Designing a minibinder against a bacterial PaaI family thioesterase

The target is a bacterial thioesterase of the PaaI family, a group of enzymes that hydrolyse acyl-CoA thioesters. Its binding site is a stretch of beta sheet with adjoining loops, where hydrophobic side chains lie among charged ones.

Target sequence: MLAKMLRGEAPPPPIAQTLGFVWTVVEPGRAVCEMEAAPRLGNLVGALHGGVLCTLADAAMGAAHAAMLADGESNTTVELKINFLRPVQKGRLRAVATVLKQGRSLAYAECEVQDQDQELVAKVSGTFIVLRGPAPGPDLGADRS

Starting binder, 88 residues: GKVKLAPVPEDATPADLEKLLADLKAYAFDDEPVSPEEEIAVARQFEDQFDKLVKAVRKNLGPDAEAEVSYYASIMYLIVDIQIANAQ

The predicted pose of the binder on its target:
């Protein structure tokens, strides 16, 4: 799934289309997501909503972890913590994620979100868990074995 | 099981829930392979211990602990449920 998406052979997931982010780097244990801050994503005072930053960081960390997994494995987020360090009004954002530990079932990852001036906008950490078996969700041609 | 867990204290607090979750995470972060049967047995061991701790915390602190109990329960049961499902 992830590899097909990066090769342009599958569409990005709906949340990426909705928020307008893309994965620009995905490799085992490291990933980068990028997006443009947009006024439609603003909070009550016109800054980019914190939930958007959380989603961007989660997507980056999740891909960094997913890229380490074997065929037939997937993952999901157990928890994450975000520290919002600077408001964002406009401009390009980069979320750079690294997996720091992959154990038997849990992984720990970190993510830094930077604006186009390379200022640290948010620092995020997360715990992810490996799923072994059929991925949950709609049957979009899943191969029954 | 293969994991030794401390007895449930009579004066249990949310800190005891936090510690048990940390112990589960340490087990889950370990690289050593385990059989599917052991994975299930250990996950059930943590689940049972957590259930007992939650009862003790609620008895000691009542509704004032519910936010912390709910927080630790959501994480703990998610991990345990997935570990069991993965092993089946």
């Amino acid at each position: 799934m992830l590899a097909k998406m990066l090769r342009g052979e599958a569409p990005p997931p709906p949340i990426a289309q909705t928020l307008g982010f893309v994965w620009t780097v995905v490799e085992p244990g490291r990933a980068v997501c990028e997006m443009e801050a947009a006024p439609r994503l603003g909070n009550l005072v016109g800054a980019l909503h914190g939930g958007v930053l959380c989603t961007l960081a989660d997507a980056a960390m999740g891909a960094a972890h997913a890229a380490m997994l074997a065929d037939g494995e997937s993952n999901t987020t157990v928890e994450l913590k975000i520290n919002f360090l600077r408001p964002v009004q406009k401009g390009r954002l980069r979320a750079v994620a690294t997996v720091l530990k992959q154990g038997r079932s849990l992984a720990y990852a970190e993510c830094e979100v930077q604006d186009q001036d390379q200022e640290l906008v948010a620092k995020v950490s997360g715990t992810f868990i490996v799923l072994r078996g059929p991925a949950p969700g709609p049957d979009l041609g899943a191969d029954r074995s | 099981g293969k994991v030794k867990l401390a007895p449930v204290p009579e004066d249990a607090t949310p800190a005891d829930l936090e510690k048990l979750l940390a112990d589960l995470k340490a087990y889950a972060f370990d690289d050593e392979p385990v059989s599917p049967e052991e994975e299930i047995a250990v996950a059930r061991q943590f689940e049972d211990q957590f259930d007992k701790l939650v009862k003790a915390v609620r008895k000691n602190l009542g509704p004032d602990a519910e936010a912390e109990v709910s927080y630790y329960a959501s994480i703990m049961y998610l991990i345990v449920d997935i570990q069991i499902a993965n092993a089946q």

Every structure and outcome here is a computed prediction, and none has been tested by experiment.

In the starting model, the end of the binder's first helix and the following loop lie against target Arg104, Ser105 and Leu106. The binder's third helix rests on target Val78, Ile129 and Leu131. Each step mutates the template, meaning the best design so far, and mutations are carried forward only when they improve the prediction.

1. K25A lowers predicted affinity. Lys25, in the binder's first helix, forms a salt bridge with target Glu79 and lies against target Leu106. Alanine has no charge to pair with the glutamate and hardly reaches the leucine, which probably explains the decline. Binder Asp30 and Glu39 also lose polar contacts with target Arg104. The starting design remains the template.

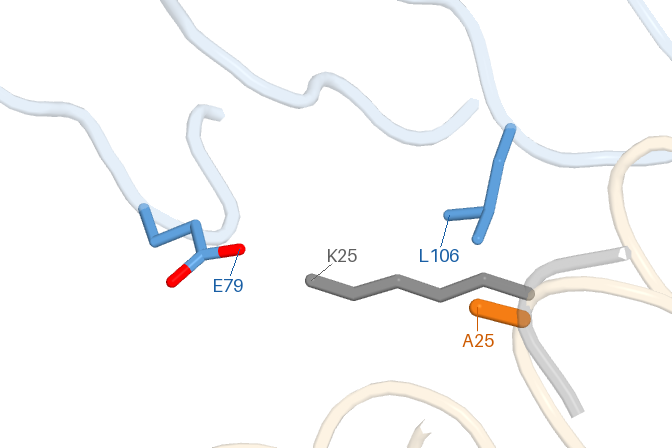
K25A beside target Glu79 and Leu106, with the old side chain in gray, the new one in orange and target residues in blue. The close-ups each come from a single predicted structure, whose polar contacts are dashed; the text goes by what most predictions agree on, which may be fewer bonds.

2. Y27N/F29V/I82Q is expected to be a far weaker binder. In the template, binder Tyr27 leans on target Arg104, binder Phe29 on target Lys101, Leu106, Ala107 and Tyr108, and binder Ile82 on target Ile129 and Leu131. The variant cannot be placed reliably on the target. Losing nonpolar surface from two helices is a plausible cause, but no single mutation can be blamed.

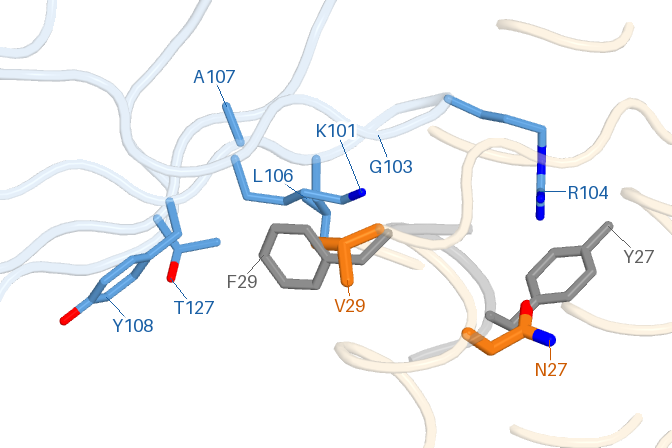
F29V and Y27N, with target Lys101, Arg104, Leu106 and Tyr108.

3. A28K is predicted to be very harmful. Binder Ala28, near the end of the first helix, makes backbone hydrogen bonds with the backbone of target Arg104, Ser105 and Leu106, and it touches the leucine. With lysine, no dependable binding geometry emerges. Main chains this close together probably leave no room for a long side chain.

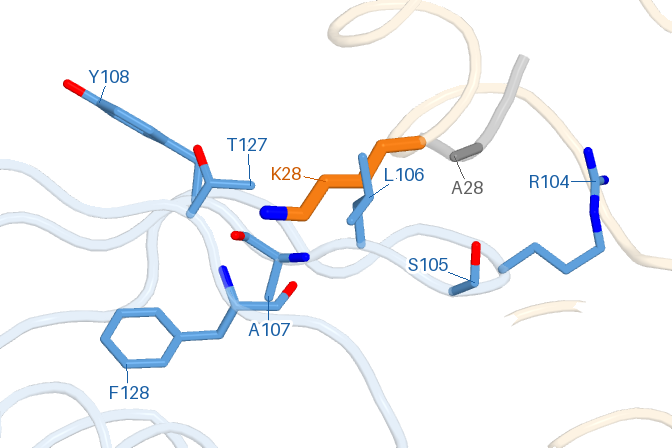
A28K, with the variant laid onto the template's pose, near target Arg104, Ser105 and Leu106.

4. With A28G, predicted affinity is higher. Glycine keeps the backbone hydrogen bonds to target residues 104 to 106 while giving up alanine's packing against Leu106. Binder Asp30, Ile79 and Asn86 also shed some contact, so added interactions do not explain the gain. Removing the methyl group may let the backbones settle together more easily. Gly28 joins the template.

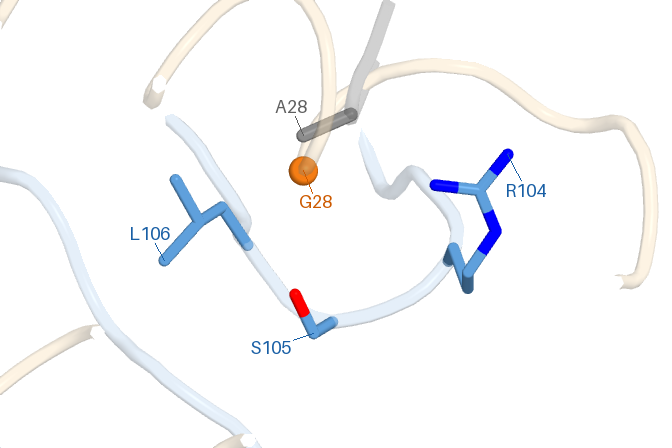
A28G beside target Arg104, Ser105 and Leu106.

5. The modelled interface deteriorates with D31N/I79M/D81H. In the binder's loop, neutral Asn31 loses the salt bridge that aspartate makes with target Lys101. On the third helix, Met79 extends its reach from target Val78 to Leu106 and Ile129, while position 81 has no stable partner before or after. Nearby, binder Leu78 and Gln83 lose hold of target Val78 and Ser105, respectively. The losses appear to outweigh the new packing.

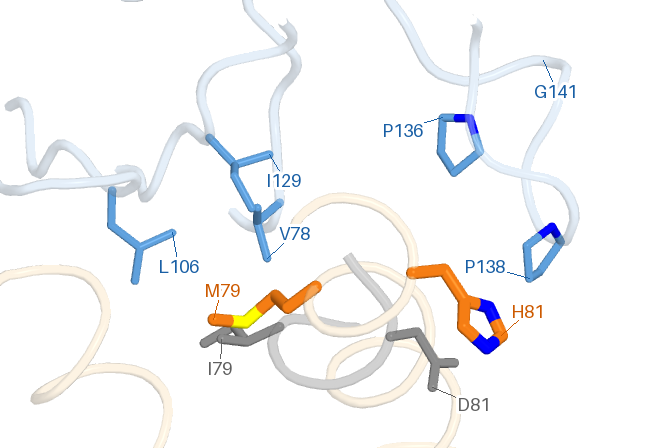
I79M and D81H, with target Val78, Leu106, Ile129 and Pro136.

6. F29M is predicted to be harmless, though it brings no gain. Methionine covers target Leu106, Ala107 and Tyr108 as phenylalanine does, missing only Lys101. This suggests that the patch needs a sizeable hydrophobic side chain more than an aromatic ring. The template keeps Phe29.

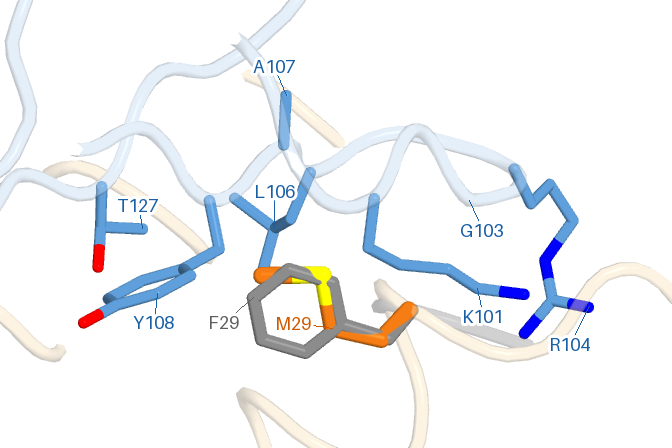
F29M among target Lys101, Leu106, Ala107 and Tyr108.

7. Predicted affinity is much lower for I82S/A85L/Q88E. Binder Ile82 spans target Ile129 and Leu131, whereas the small, polar serine reaches only Ile129. Binder Leu85 merely grazes target Arg132, and the binder's last residue still has no lasting contact. Although binder Ile79 picks up target Ile129, leaving Leu131 less covered may contribute to the decline.

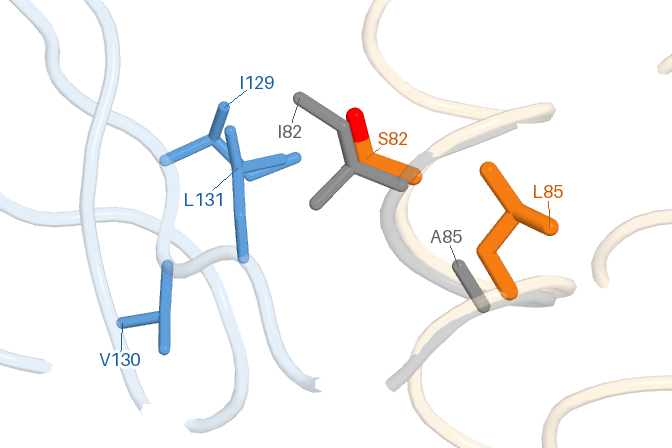
I82S and A85L, with the old binder laid onto the new pose, near target Ile129, Val130 and Leu131.

8. V34S/I75Q makes the modelled interface deteriorate sharply. Val34, in the binder's loop, rests against target Arg104, while Ile75 on its third helix only brushes target Val78 and Glu79. The variant's position on the target is uncertain, so its contacts cannot be read. Both mutations replace hydrophobic side chains with polar ones, which might loosen the support around the arginine or the binder's own fold.

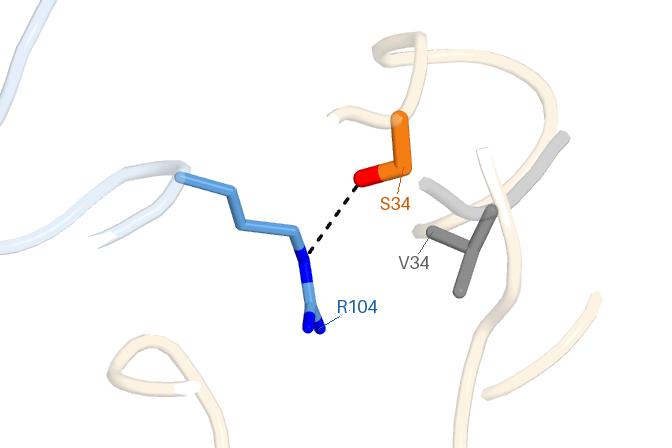
V34S next to target Arg104.

9. G28L is expected to give a much weaker binder. Binder Gly28 lies backbone to backbone with target residues 104 to 106, and the leucine variant yields no trustworthy complex. Since hydrophobic leucine fares like charged lysine in step 3, bulk is the likely problem.

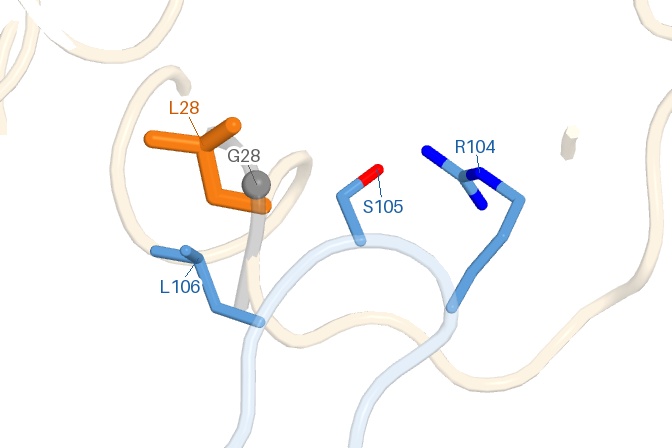
G28L beside target Arg104, Ser105 and Leu106.

10. E32P/I75F/L78T is predicted to be strongly harmful. Binder Pro32 preserves the loop's backbone hydrogen bond to target Arg104, and binder Phe75 makes fuller contact with target Val78 and Glu79 than isoleucine does. However, binder Thr78 loses leucine's packing against target Val78, and binder Phe29 slips off target Lys101. The new ring apparently cannot compensate, though these modest shifts do not fully explain so large a drop.

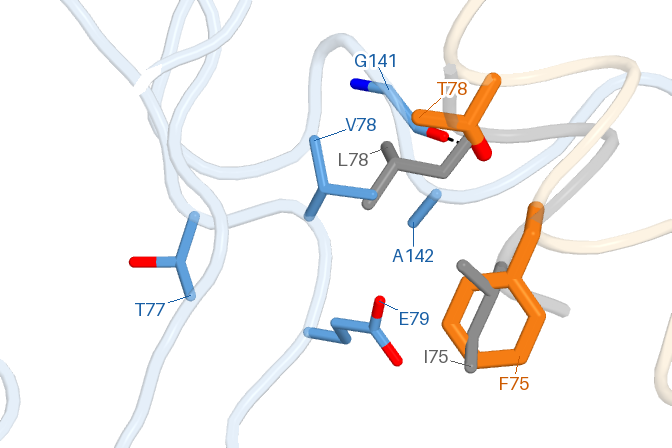
I75F and L78T, with target Thr77, Val78 and Glu79.

11. With Y27E/G28F/P33E, predicted affinity falls steeply. In the template, binder Tyr27 and Gly28 both hydrogen bond to target Arg104 through their backbones, and binder Pro33 skims it. The variant has no reliably modelled arrangement. Glutamates might seem suited to an arginine, but a ring at position 28 probably crowds the backbone contact, and losing the tyrosine's packing may add to the damage.

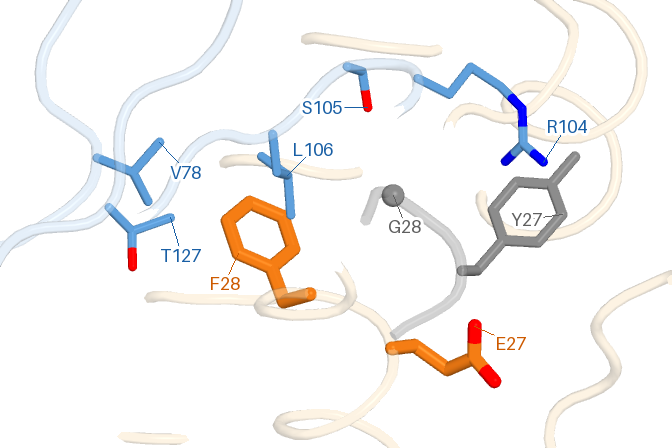
G28F and Y27E, with the variant laid onto the template's pose, near target Arg104, Ser105 and Leu106.

12. D81S/Q83Y/N86A is expected to be a weaker binder. On the binder's third helix, position 81 remains without a steady partner, and Tyr83 keeps glutamine's hydrogen bond to target Ser105 while adding packing. Ala86 lacks the amide with which asparagine bonds to the backbone of target Val130 and Arg132, and it loses contact. That is the likeliest cause, although it is not tested alone.

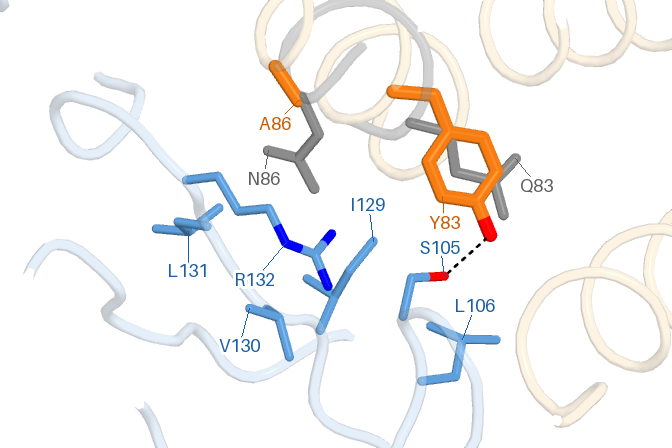
Q83Y and N86A, with target Ser105, Val130 and Arg132.

13. The modelled interface deteriorates badly with G28Y/I75M/L78E. No credible placement of the variant is found. Tyrosine again brings bulk to where binder Gly28 meets the target backbone, and glutamate puts a charge where binder Leu78 meets hydrophobic target Val78. Either could be responsible, and the effect at binder position 75, only lightly engaged in the template, is unknown.

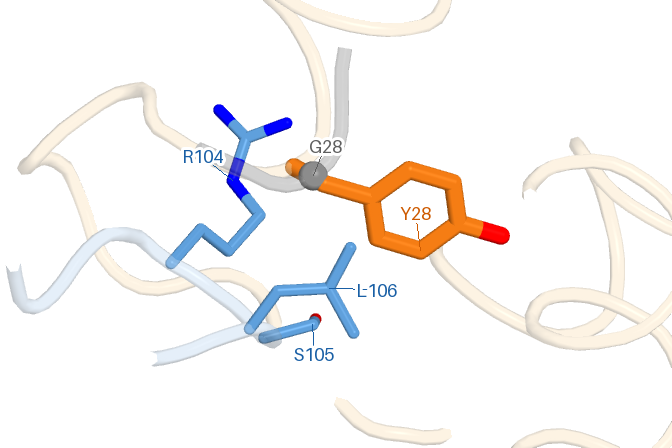
G28Y beside target Arg104, Ser105 and Leu106.

14. Y71R/A73K/I82T is predicted to be helpful. On the binder's third helix, Arg71 gives up tyrosine's hydrogen bond to target Glu79, while Lys73, unlike alanine, reaches the backbone of the target's last residue, Ser145. Binder Thr82, beta-branched like isoleucine, still spans target Ile129 and Leu131, which serine does not in step 7. Binder Val54 and Ile79 gain packing against target Ser145 and Ile129, respectively. Engaging the target's tail may explain the gain, but the credit cannot be divided. All three mutations enter the template.

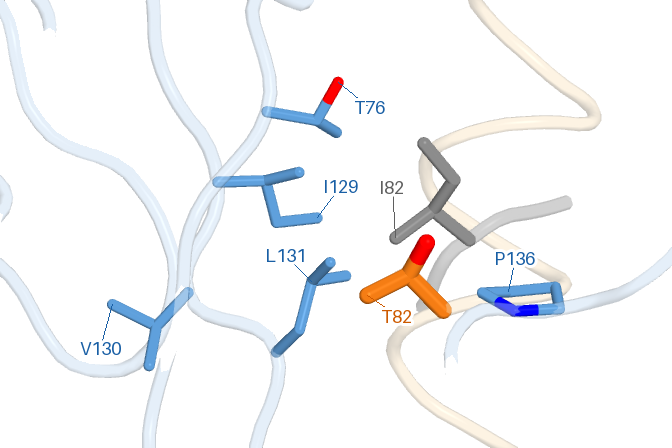
I82T with target Ile129, Val130 and Leu131.

15. Predicted affinity is far lower with D30W/N86V. In the binder's loop, Trp30 keeps backbone bonding to target Arg104 but loses aspartate's salt bridge. Binder Val86 still contacts target Arg132, yet its side chain cannot hydrogen bond to the target backbone as asparagine's does. Binder Val54 and Lys73 also let go of target Ser145. Together these losses seem to outweigh a regained salt bridge from binder Glu39 to target Arg104.

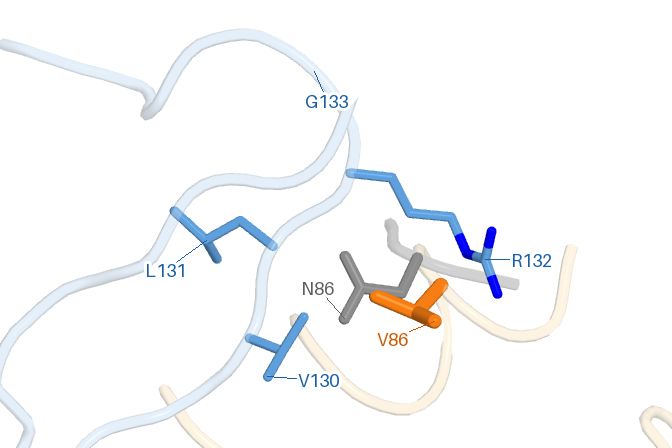
N86V with target Val130, Leu131 and Arg132.

16. The modelled interface improves with D51K/Q83L. Both mutations remove a hydrogen bond, from binder Asp51 on the second helix to target Ser145, and from binder Gln83 to target Ser105. The lysine only brushes target Asp143, and the leucine only brushes Ser105. Elsewhere, binder Asp30 and Glu39 gain polar contacts with target Arg104, and binder Lys73 adds a bond to the backbone of target Arg144, though binder Val54 leaves Ser145. The benefit may therefore be indirect. Both mutations are carried forward.

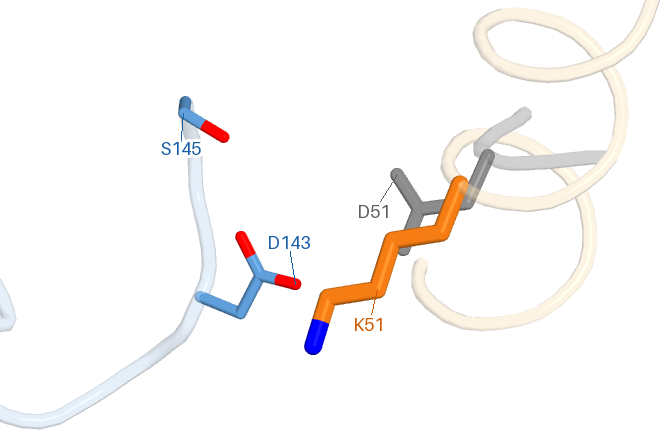
D51K near target Asp143 and Ser145.

17. E39Q/E47D leaves predicted affinity about the same. On the binder's second helix, Glu39 and Glu47 form salt bridges with target Arg104 and Arg144, respectively. Neutral glutamine and shorter aspartate keep only glancing contact. Binder Arg58 also loses its bond to target Ser145, while binder Asp81 gains packing against target Leu140. These salt bridges seem dispensable, perhaps because water competes for them. The template is unchanged.

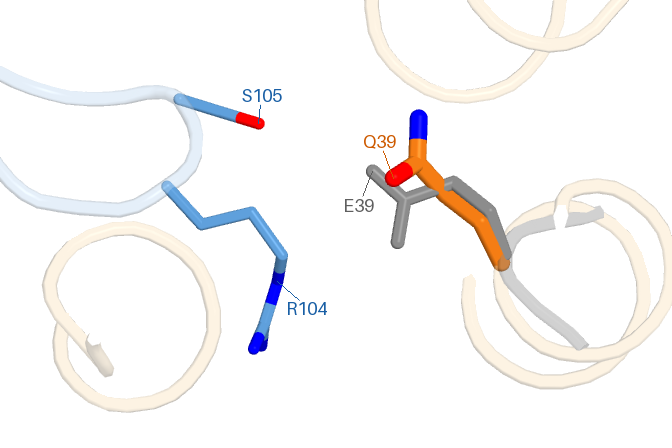
E39Q near target Arg104 and Ser105.

18. E39K/R58Q/I75M is predicted to be harmful. Binder Lys39 loses the salt bridge to target Arg104 and puts a positive charge near target Arg132. Binder Gln58 loses arginine's bond to the backbone of target Ser145, while binder Met75 lies against target Glu79 as isoleucine does. Smaller shifts occur at binder Phe29 and Asp30. Because step 17 tolerates losing the same salt bridge and Ser145 bond, charge repulsion is a reasonable suspect. These mutations are not kept.

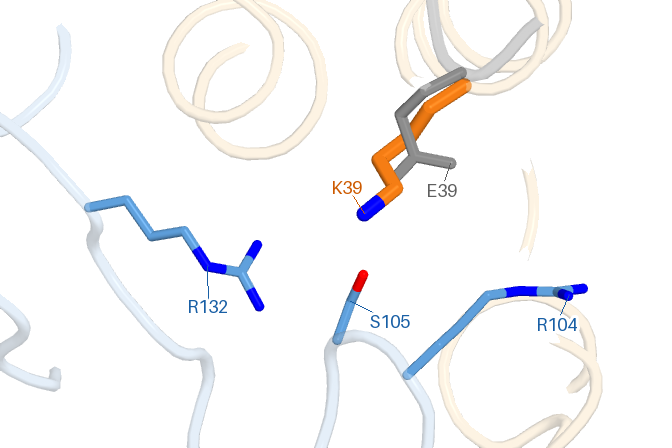
E39K with target Arg104, Ser105 and Arg132.

The best design comes from step 16 and carries A28G/D51K/Y71R/A73K/I82T/Q83L. Its interface is modelled with confidence, and its predicted affinity is far higher than that of the starting binder.

Final sequence: GKVKLAPVPEDATPADLEKLLADLKAYGFDDEPVSPEEEIAVARQFEDQFKKLVKAVRKNLGPDAEAEVSRYKSIMYLIVDTLIANAQ

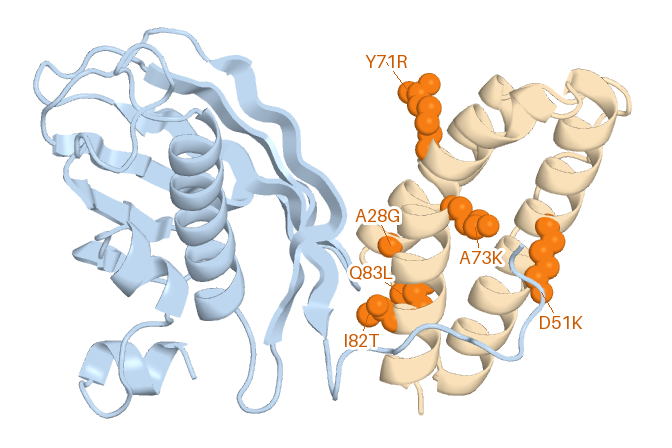
The final complex, with the target in pale blue, the binder in pale orange and side chains that differ from the start as orange spheres.

Above all, the predictions favor a close backbone fit to target Arg104, Ser105 and Leu106. Binder position 28 does best as glycine and tolerates alanine, while every variant with a larger residue there fares far worse. Around it, the favored binder has a large hydrophobic side chain at 29, either phenylalanine or methionine, and Lys25 facing target Glu79. It also keeps Tyr27, Asp30 and Val34 around target Arg104, and Asp31 opposite target Lys101, although the evidence for these comes from combined mutations.

On the binder's third helix, with the same caution, the models favor hydrophobic Leu78 and Ile79 over target Val78, a beta-branched residue at 82 across target Ile129 and Leu131, and asparagine at 86 to bond with the target backbone. A lysine at binder position 73 appears useful for reaching the target's tail. The changes to avoid are bulk at binder position 28, polar replacements that give up hydrophobic packing, loss of the amide at 86, and probably positive charge at 39, close to the target's arginines.